# Shaping a nanobody against the lipoprotein Pal

The starting design is a 116-residue nanobody that sits on a mostly helical patch of Pal, a peptidoglycan-associated lipoprotein from Verrucomicrobiota. All structures and binding outcomes here are computed predictions, so experiments might show something different.

Target sequence: MGEYALSDVDGLPADGDRSVVDPVYFAYDSSQVNPEEAGKVEKVAELLNKNKWQGVIVEGHTDERGSREYNLALGERRALAVRDYLISLGVDPSKIQTKSYGEEMPDNMGHDESAWRANRRAVFAMY

Starting nanobody: QVQLQESGGGLVQAGGSLRLSCVASGRTISDDVMVWFRQAPGKERKFVAAIRGSWTNYAESVKGRFTISRDNAKNTVHLQMNSLKPEDTAVYYCHSLDLANWIHYWGKGTQVTVSS

A model of the two together, with the target as the first chain:
Amino acid sequence: MGEYALSDVDGLPADGDRSVVDPVYFAYDSSQVNPEEAGKVEKVAELLNKNKWQGVIVEGHTDERGSREYNLALGERRALAVRDYLISLGVDPSKIQTKSYGEEMPDNMGHDESAWRANRRAVFAMY
Amino acid sequence: QVQLQESGGGLVQAGGSLRLSCVASGRTISDDVMVWFRQAPGKERKFVAAIRGSWTNYAESVKGRFTISRDNAKNTVHLQMNSLKPEDTAVYYCHSLDLANWIHYWGKGTQVTVSS
């Protein structure tokens, strides 16, 4: 089985698999990876260490509250926190990319706490 | 005051073994991610091995030769290093990650020198 090629459709990695490990969820206005979420990051580290995967894109997201500029930065901070943990777990930094979508790609379009919780996340796109 | 103290380094011939220990004080490390890193002269620190609970992970260059373990009763993490090679020569650092507070702690390091 050869190396998977990513195809670039609309600026997203079309062939990246976001279903391998569930997202890391964050508290409001926080970029801290809580202990309950740590196992998700550890699973990604295991998968990358086995060399089946070329790498991971860690995609940071926020809920809608706050300015778009603030949320772009918060999404980046979330992605970087996950990257820092992956590096601490032994993942080669060259295998990790980060991207922030801020509030622009909600998983839930609602305007209440249940929607906001679903949107405060870092998503793993394995490739 | 949290402190990590490494010991067990030294000079050893290629093919030999060493056992490093890292004793923590000031907090209990049983729930932490404990990591060994190493740094050769003029190079960046590189990951060696990690342990959290029963989960372990190793750099490819040490897999099968090194074993990380912990003794929670003594608040200590060990690195058993077998089949040592000259390229294993480095300062070895113990590192603790407190997941609840996201705080990183570093030891002062212990020198390992492997002669050919």

Numbering runs sequentially along each chain, without an antibody scheme. The binder's V33 in CDR1 and its L97, L99 and W102 in CDR3 gather around Pal's Y85. From CDR2, R52 and W55 meet Pal's E42, while framework residue F47 rests against Pal's L89 and G90. Every replacement is made in the binder, on the best design so far.

## W55I

Q: W55 lies against Pal's E42, E46 and L89, hydrogen-bonding to E46. What is the verdict on W55I?

A: Detrimental, by prediction. The variant cannot be placed reliably on Pal. Isoleucine probably lacks the breadth of an aromatic ring for covering this surface.

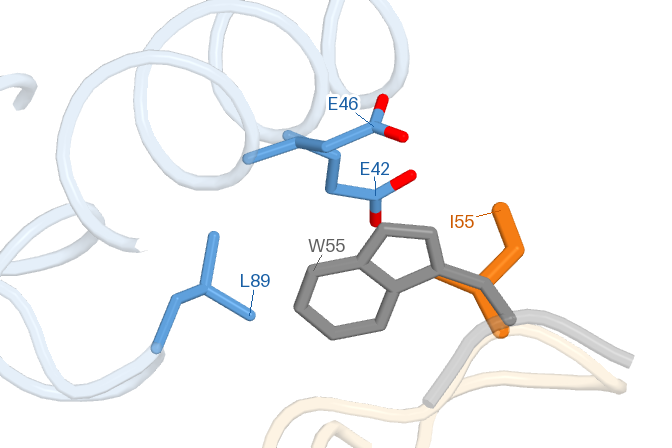
W55I, with the old side chain gray, the new one orange, and Pal's E42, E46 and L89 blue. Each close-up shows one of several predicted models, with close polar atoms joined by dashes; the text goes by what most predictions agree on, which may be fewer bonds.

## W55N, N57Y and L97M

Q: Besides W55, this variant changes N57, which hydrogen-bonds to Pal's N49 and L89 backbone, and L97, which touches Pal's Y85. Does it bind more poorly?

A: Yes, predicted binding falls. No dependable arrangement emerges. Lost packing or lost hydrogen bonds could be responsible.

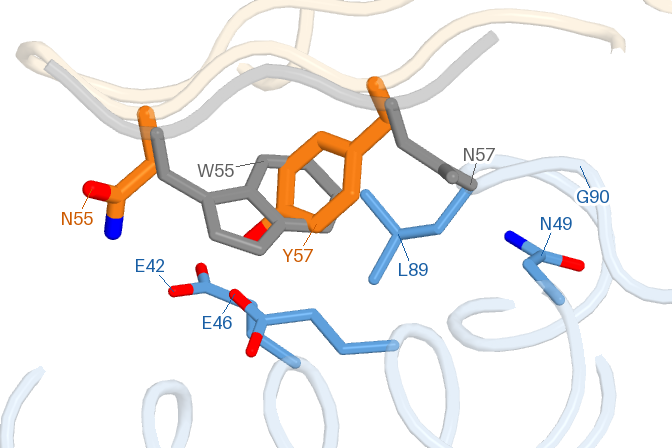
N57Y and W55N near Pal's E42, E46, N49 and L89.

## L99Q

Q: L99 nestles against Pal's P35 and Y85. Does L99Q leave binding unchanged?

A: No, modelled binding goes down. The new contacts are uncertain, but a polar amide probably suits those two rings less than leucine does.

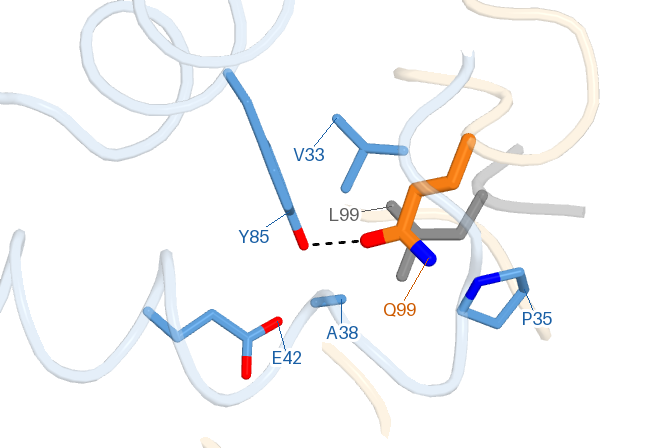
L99Q near Pal's P35, A38 and Y85.

## L97A

Q: L97 leans on Pal's Y85. How does L97A fare?

A: It is predicted to fare worse, and its placement is unclear. Alanine is probably too short to reach the tyrosine.

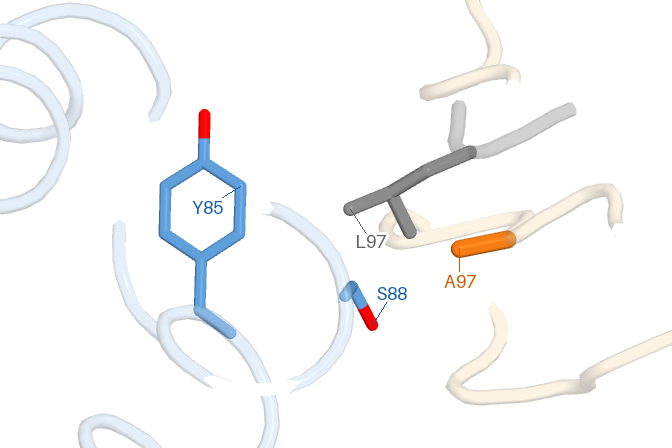
L97A beside Pal's Y85 and S88.

## R52Q

Q: R52 forms a salt bridge with Pal's E42. Which way would R52Q move binding?

A: Downward, the prediction suggests. The geometry is unresolved, but neutral glutamine cannot supply the charge pairing, which may explain the loss.

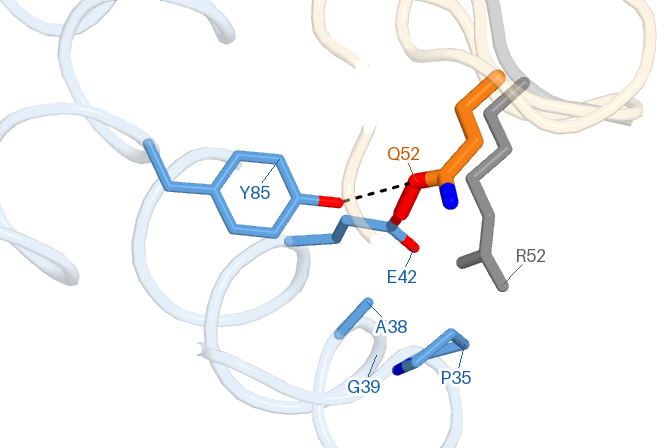
R52Q near Pal's A38, G39 and E42.

## V35L

Q: V35 in CDR1 only grazes Pal's S88. Does V35L gain affinity?

A: Yes, predicted affinity improves, and V35L is carried forward. The longer side chain reaches Pal's L89, plausibly adding hydrophobic burial. Elsewhere, binder N57 trades both hydrogen bonds for contact with Pal's E46, and binder H104 loses its bond to Pal's D84.

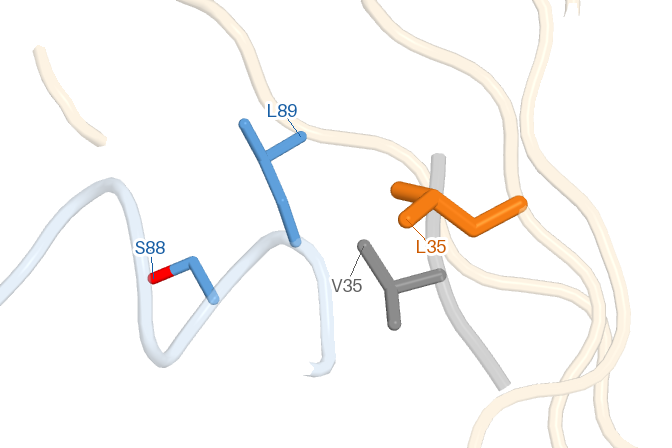
V35L beside Pal's S88 and L89.

## V33L and W55F

Q: Binder V33 touches Pal's Y85, and W55 now rests on Pal's E42 and L89. What is the verdict on V33L with W55F?

A: Strongly beneficial in the prediction, and both are kept. L33 meets Pal's S88 and L89, while F55 spans Pal's E42, A45, E46 and L89. Binder N57 leaves Pal's E46 and recovers its hydrogen bonds. A snugger fit around Pal's L89 seems likely, though neither replacement can take sole credit.

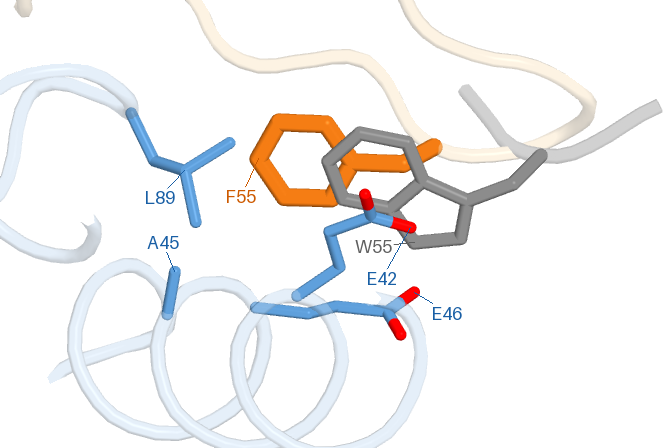
W55F beside Pal's E42, A45, E46 and L89.

## W102F

Q: W102 contacts Pal's Q32, V33 and Y85 and hydrogen-bonds to that valine's backbone. Does the W102F variant bind more poorly than the best design so far?

A: Yes, it is predicted to bind far more poorly. F102 retains only Pal's Q32. The smaller ring has no hydrogen-bond donor and apparently cannot bridge across to Pal's Y85.

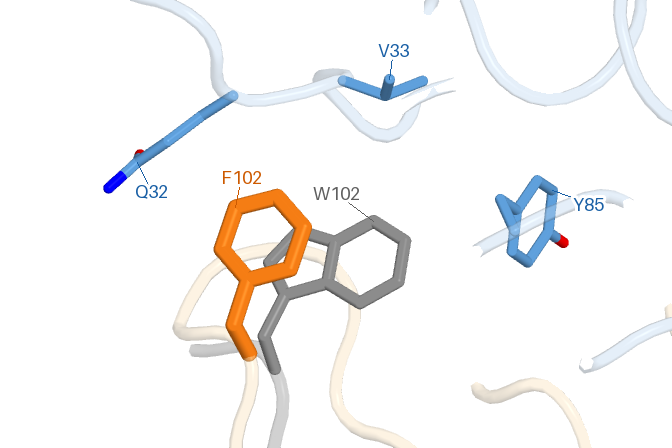
W102F beside Pal's Q32, V33 and Y85.

## L33Q and L99F

Q: L33 sits against Pal's S88 and L89, and L99 against Pal's Y85. Do L33Q and L99F leave binding unchanged?

A: No, computed binding drops sharply, with no trustworthy placement. Glutamine may be too polar for its site, phenylalanine too bulky, or both.

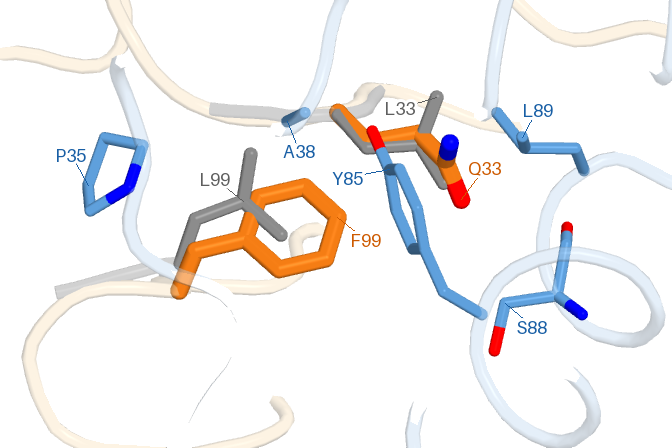
L33Q and L99F overlaid on the earlier pose, near Pal's P35, Y85, S88 and L89.

## L35Q, R52M and F55H

Q: L35 now just brushes Pal's S88, R52 pairs with Pal's E42, and F55 covers the patch around Pal's A45. How do L35Q, R52M and F55H fare?

A: Far worse, as modelled. Contacts cannot be assigned, but removing the positive charge and making two hydrophobic positions polar could each contribute.

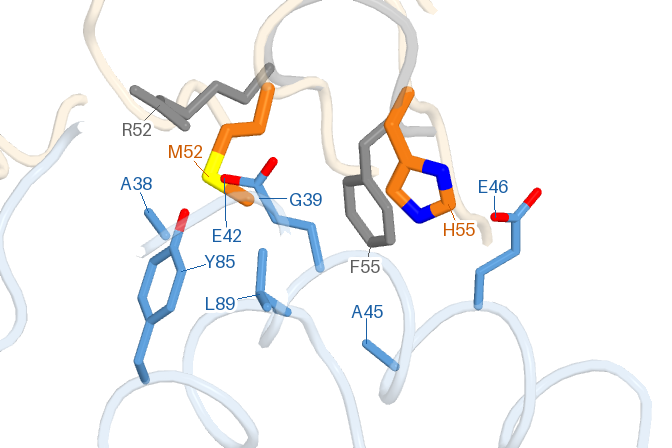
F55H and R52M overlaid on the earlier pose, near Pal's E42, A45, E46 and L89.

## L33R, L35M and F55M

Q: L33 and F55 both contact Pal's L89, while L35 skims Pal's S88. Where would L33R, L35M and F55M take binding?

A: Steeply downward, by prediction, leaving the orientation uncertain. Placing a charge beside Pal's L89 and losing the flat ring are plausible causes.

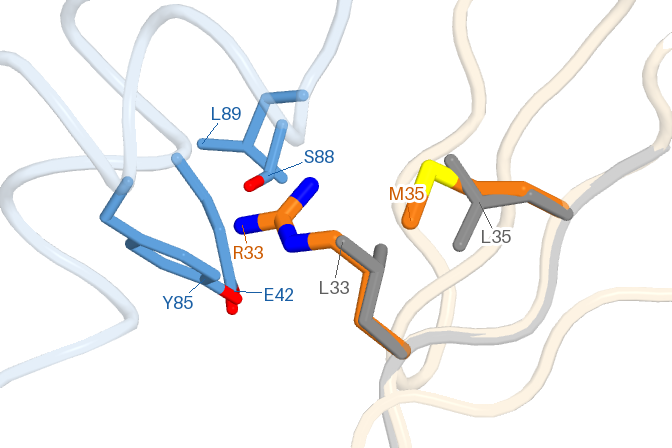
L33R and L35M overlaid on the earlier pose, near Pal's Y85, S88 and L89.

## L33V, L35V and W102F

Q: L33 and L35 lie by Pal's S88, and W102 spans Pal's Q32, V33 and Y85. Do L33V, L35V and W102F raise affinity?

A: No, they greatly reduce predicted affinity. Binder V33 returns to Pal's Y85, V35 meets Pal's S88, F102 shifts to Pal's A81 and D84, and F55 loses Pal's A45. Restoring the original valines does not rescue W102F, which may account for much of the loss.

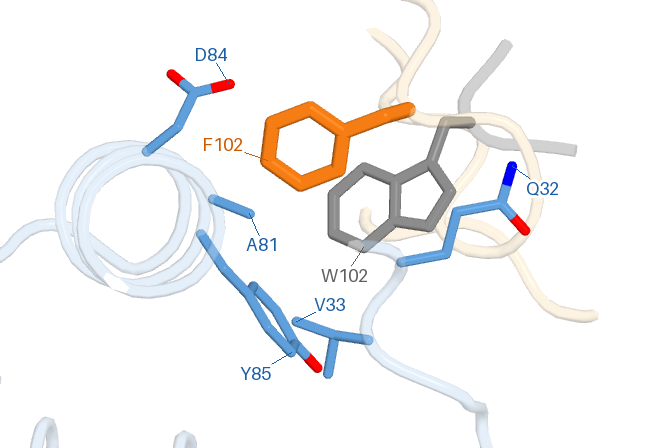
W102F with Pal's Q32, V33, A81, D84 and Y85.

## L33A and W102F

Q: L33 presses on Pal's S88 and L89, and W102 on Pal's Q32, V33 and Y85. What is the verdict on L33A with W102F?

A: Highly detrimental, as computed. No reliable complex emerges. Shortening residue 33 probably removes packing without making up for the missing tryptophan.

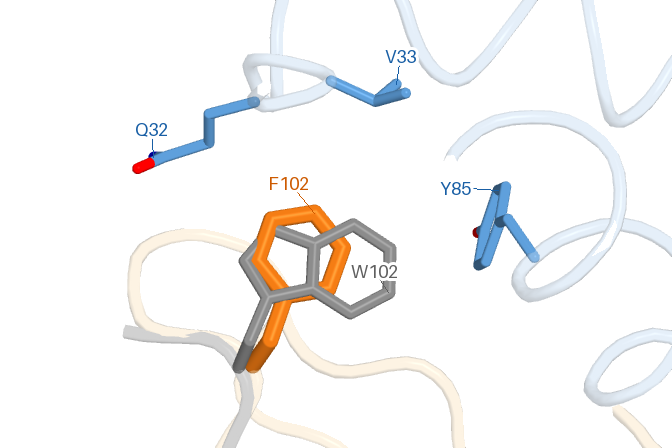
W102F overlaid on the earlier pose, near Pal's Q32, V33 and Y85.

## F55V, L97Y and L99K

Q: F55 covers Pal's A45 and its neighbours, while L97 and L99 touch Pal's Y85. Would a colleague be right to expect weaker binding from F55V, L97Y and L99K?

A: Yes, modelled binding is much weaker. The structure is uncertain, but shrinking residue 55 and putting bulk and charge beside Pal's Y85 may disturb both patches.

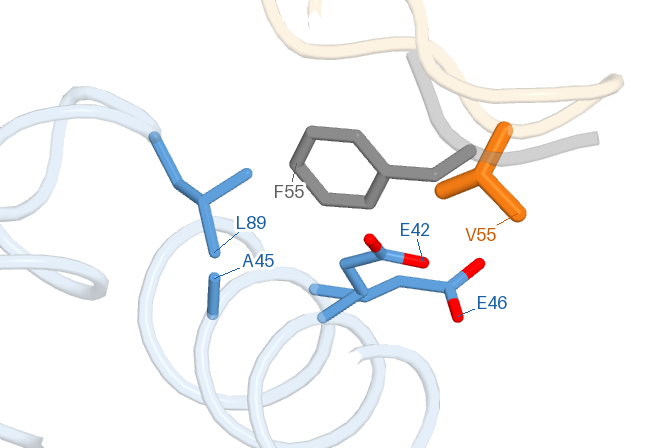
F55V overlaid on the earlier pose, near Pal's E42, A45, E46 and L89.

## G53I, D98E and N101P

Q: G53 in CDR2, and D98 and N101 in CDR3, make no consistent contact with Pal. Do G53I, D98E and N101P leave binding unchanged?

A: No, predicted binding goes up, and all three are kept. I53 and E98 still lack steady contacts, and P101 only grazes Pal's Q32. Binder A100 swaps its backbone hydrogen bond to that glutamine for packing. Binder W102 gains Pal's D84 but loses Pal's Q32 and the bond to Pal's V33. Proline may stiffen the loop, but the contacts do not clearly explain the gain.

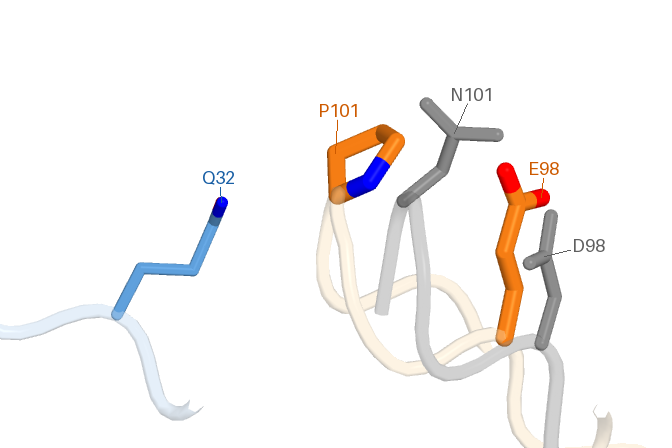
N101P and D98E with Pal's Q32.

## F55L, N57K and P101I

Q: F55 lies over Pal's A45, N57 bonds to Pal's N49 and L89 backbone, and P101 brushes Pal's Q32. How do F55L, N57K and P101I fare?

A: Much worse in the prediction, with no settled placement. Lysine probably cannot reproduce asparagine's hydrogen bonds, though losing either ring may also matter.

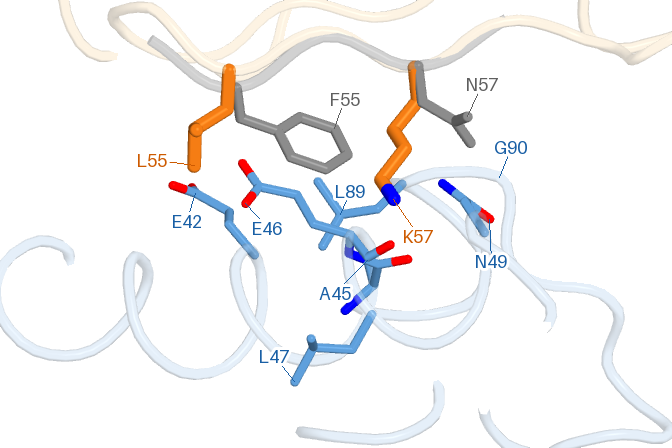
N57K and F55L overlaid on the earlier pose, near Pal's A45, E46, N49 and L89.

## D31Q, R52D and A100T

Q: D31 in CDR1 lightly touches Pal's P35, R52 pairs with Pal's E42, and A100 fits against Pal's Q32 and P35. Which way would D31Q, R52D and A100T move binding?

A: Far downward, as computed. The new contacts are unknown, but aspartate probably repels Pal's E42, and threonine may crowd the alanine's site.

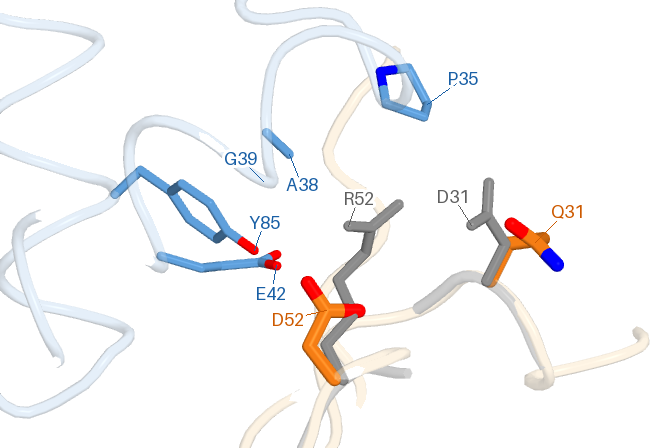
R52D and D31Q overlaid on the earlier pose, near Pal's P35 and E42.

## What Pal wants from a binder

The best design overall carries V33L, V35L, G53I, W55F, D98E and N101P. It has a confidently modelled interface and is predicted to bind far better than the start.

Final sequence: QVQLQESGGGLVQAGGSLRLSCVASGRTISDDLMLWFRQAPGKERKFVAAIRISFTNYAESVKGRFTISRDNAKNTVHLQMNSLKPEDTAVYYCHSLELAPWIHYWGKGTQVTVSS

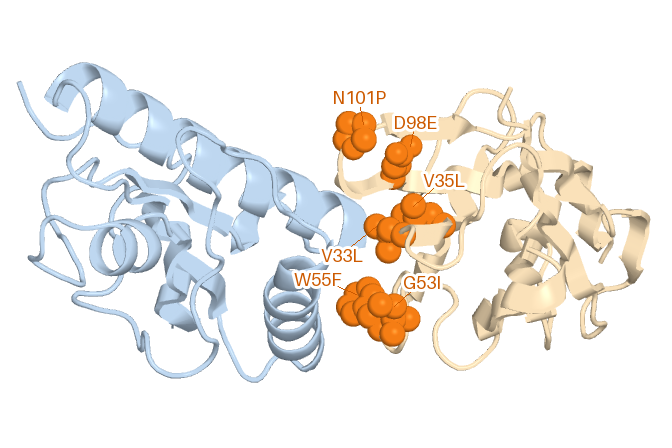
The final complex, with Pal pale blue, the binder pale orange, and side chains that differ from the start as orange spheres.

The predictions favor hydrophobic cover over Pal's Y85 and L89. The binder supplies it with leucines at 33, 97 and 99, phenylalanines at 47 and 55, and tryptophan at 102. Leucine is also preferred to valine at 35, although its direct contact fades in later designs.

Around that core, they favor a positive R52 opposite Pal's E42. The best design also retains N57 for hydrogen bonds and a small A100 against Pal's Q32 and P35, though neither is tested alone. Binder I53, E98 and P101 are supported only as a group.

Single replacements argue against shortening L97, making L99 polar, neutralizing R52, reducing W102 to phenylalanine or putting isoleucine at 55. Combined variants suggest, less firmly, avoiding polar or charged side chains at binder position 33 and keeping a hydrophobic aromatic ring at 55.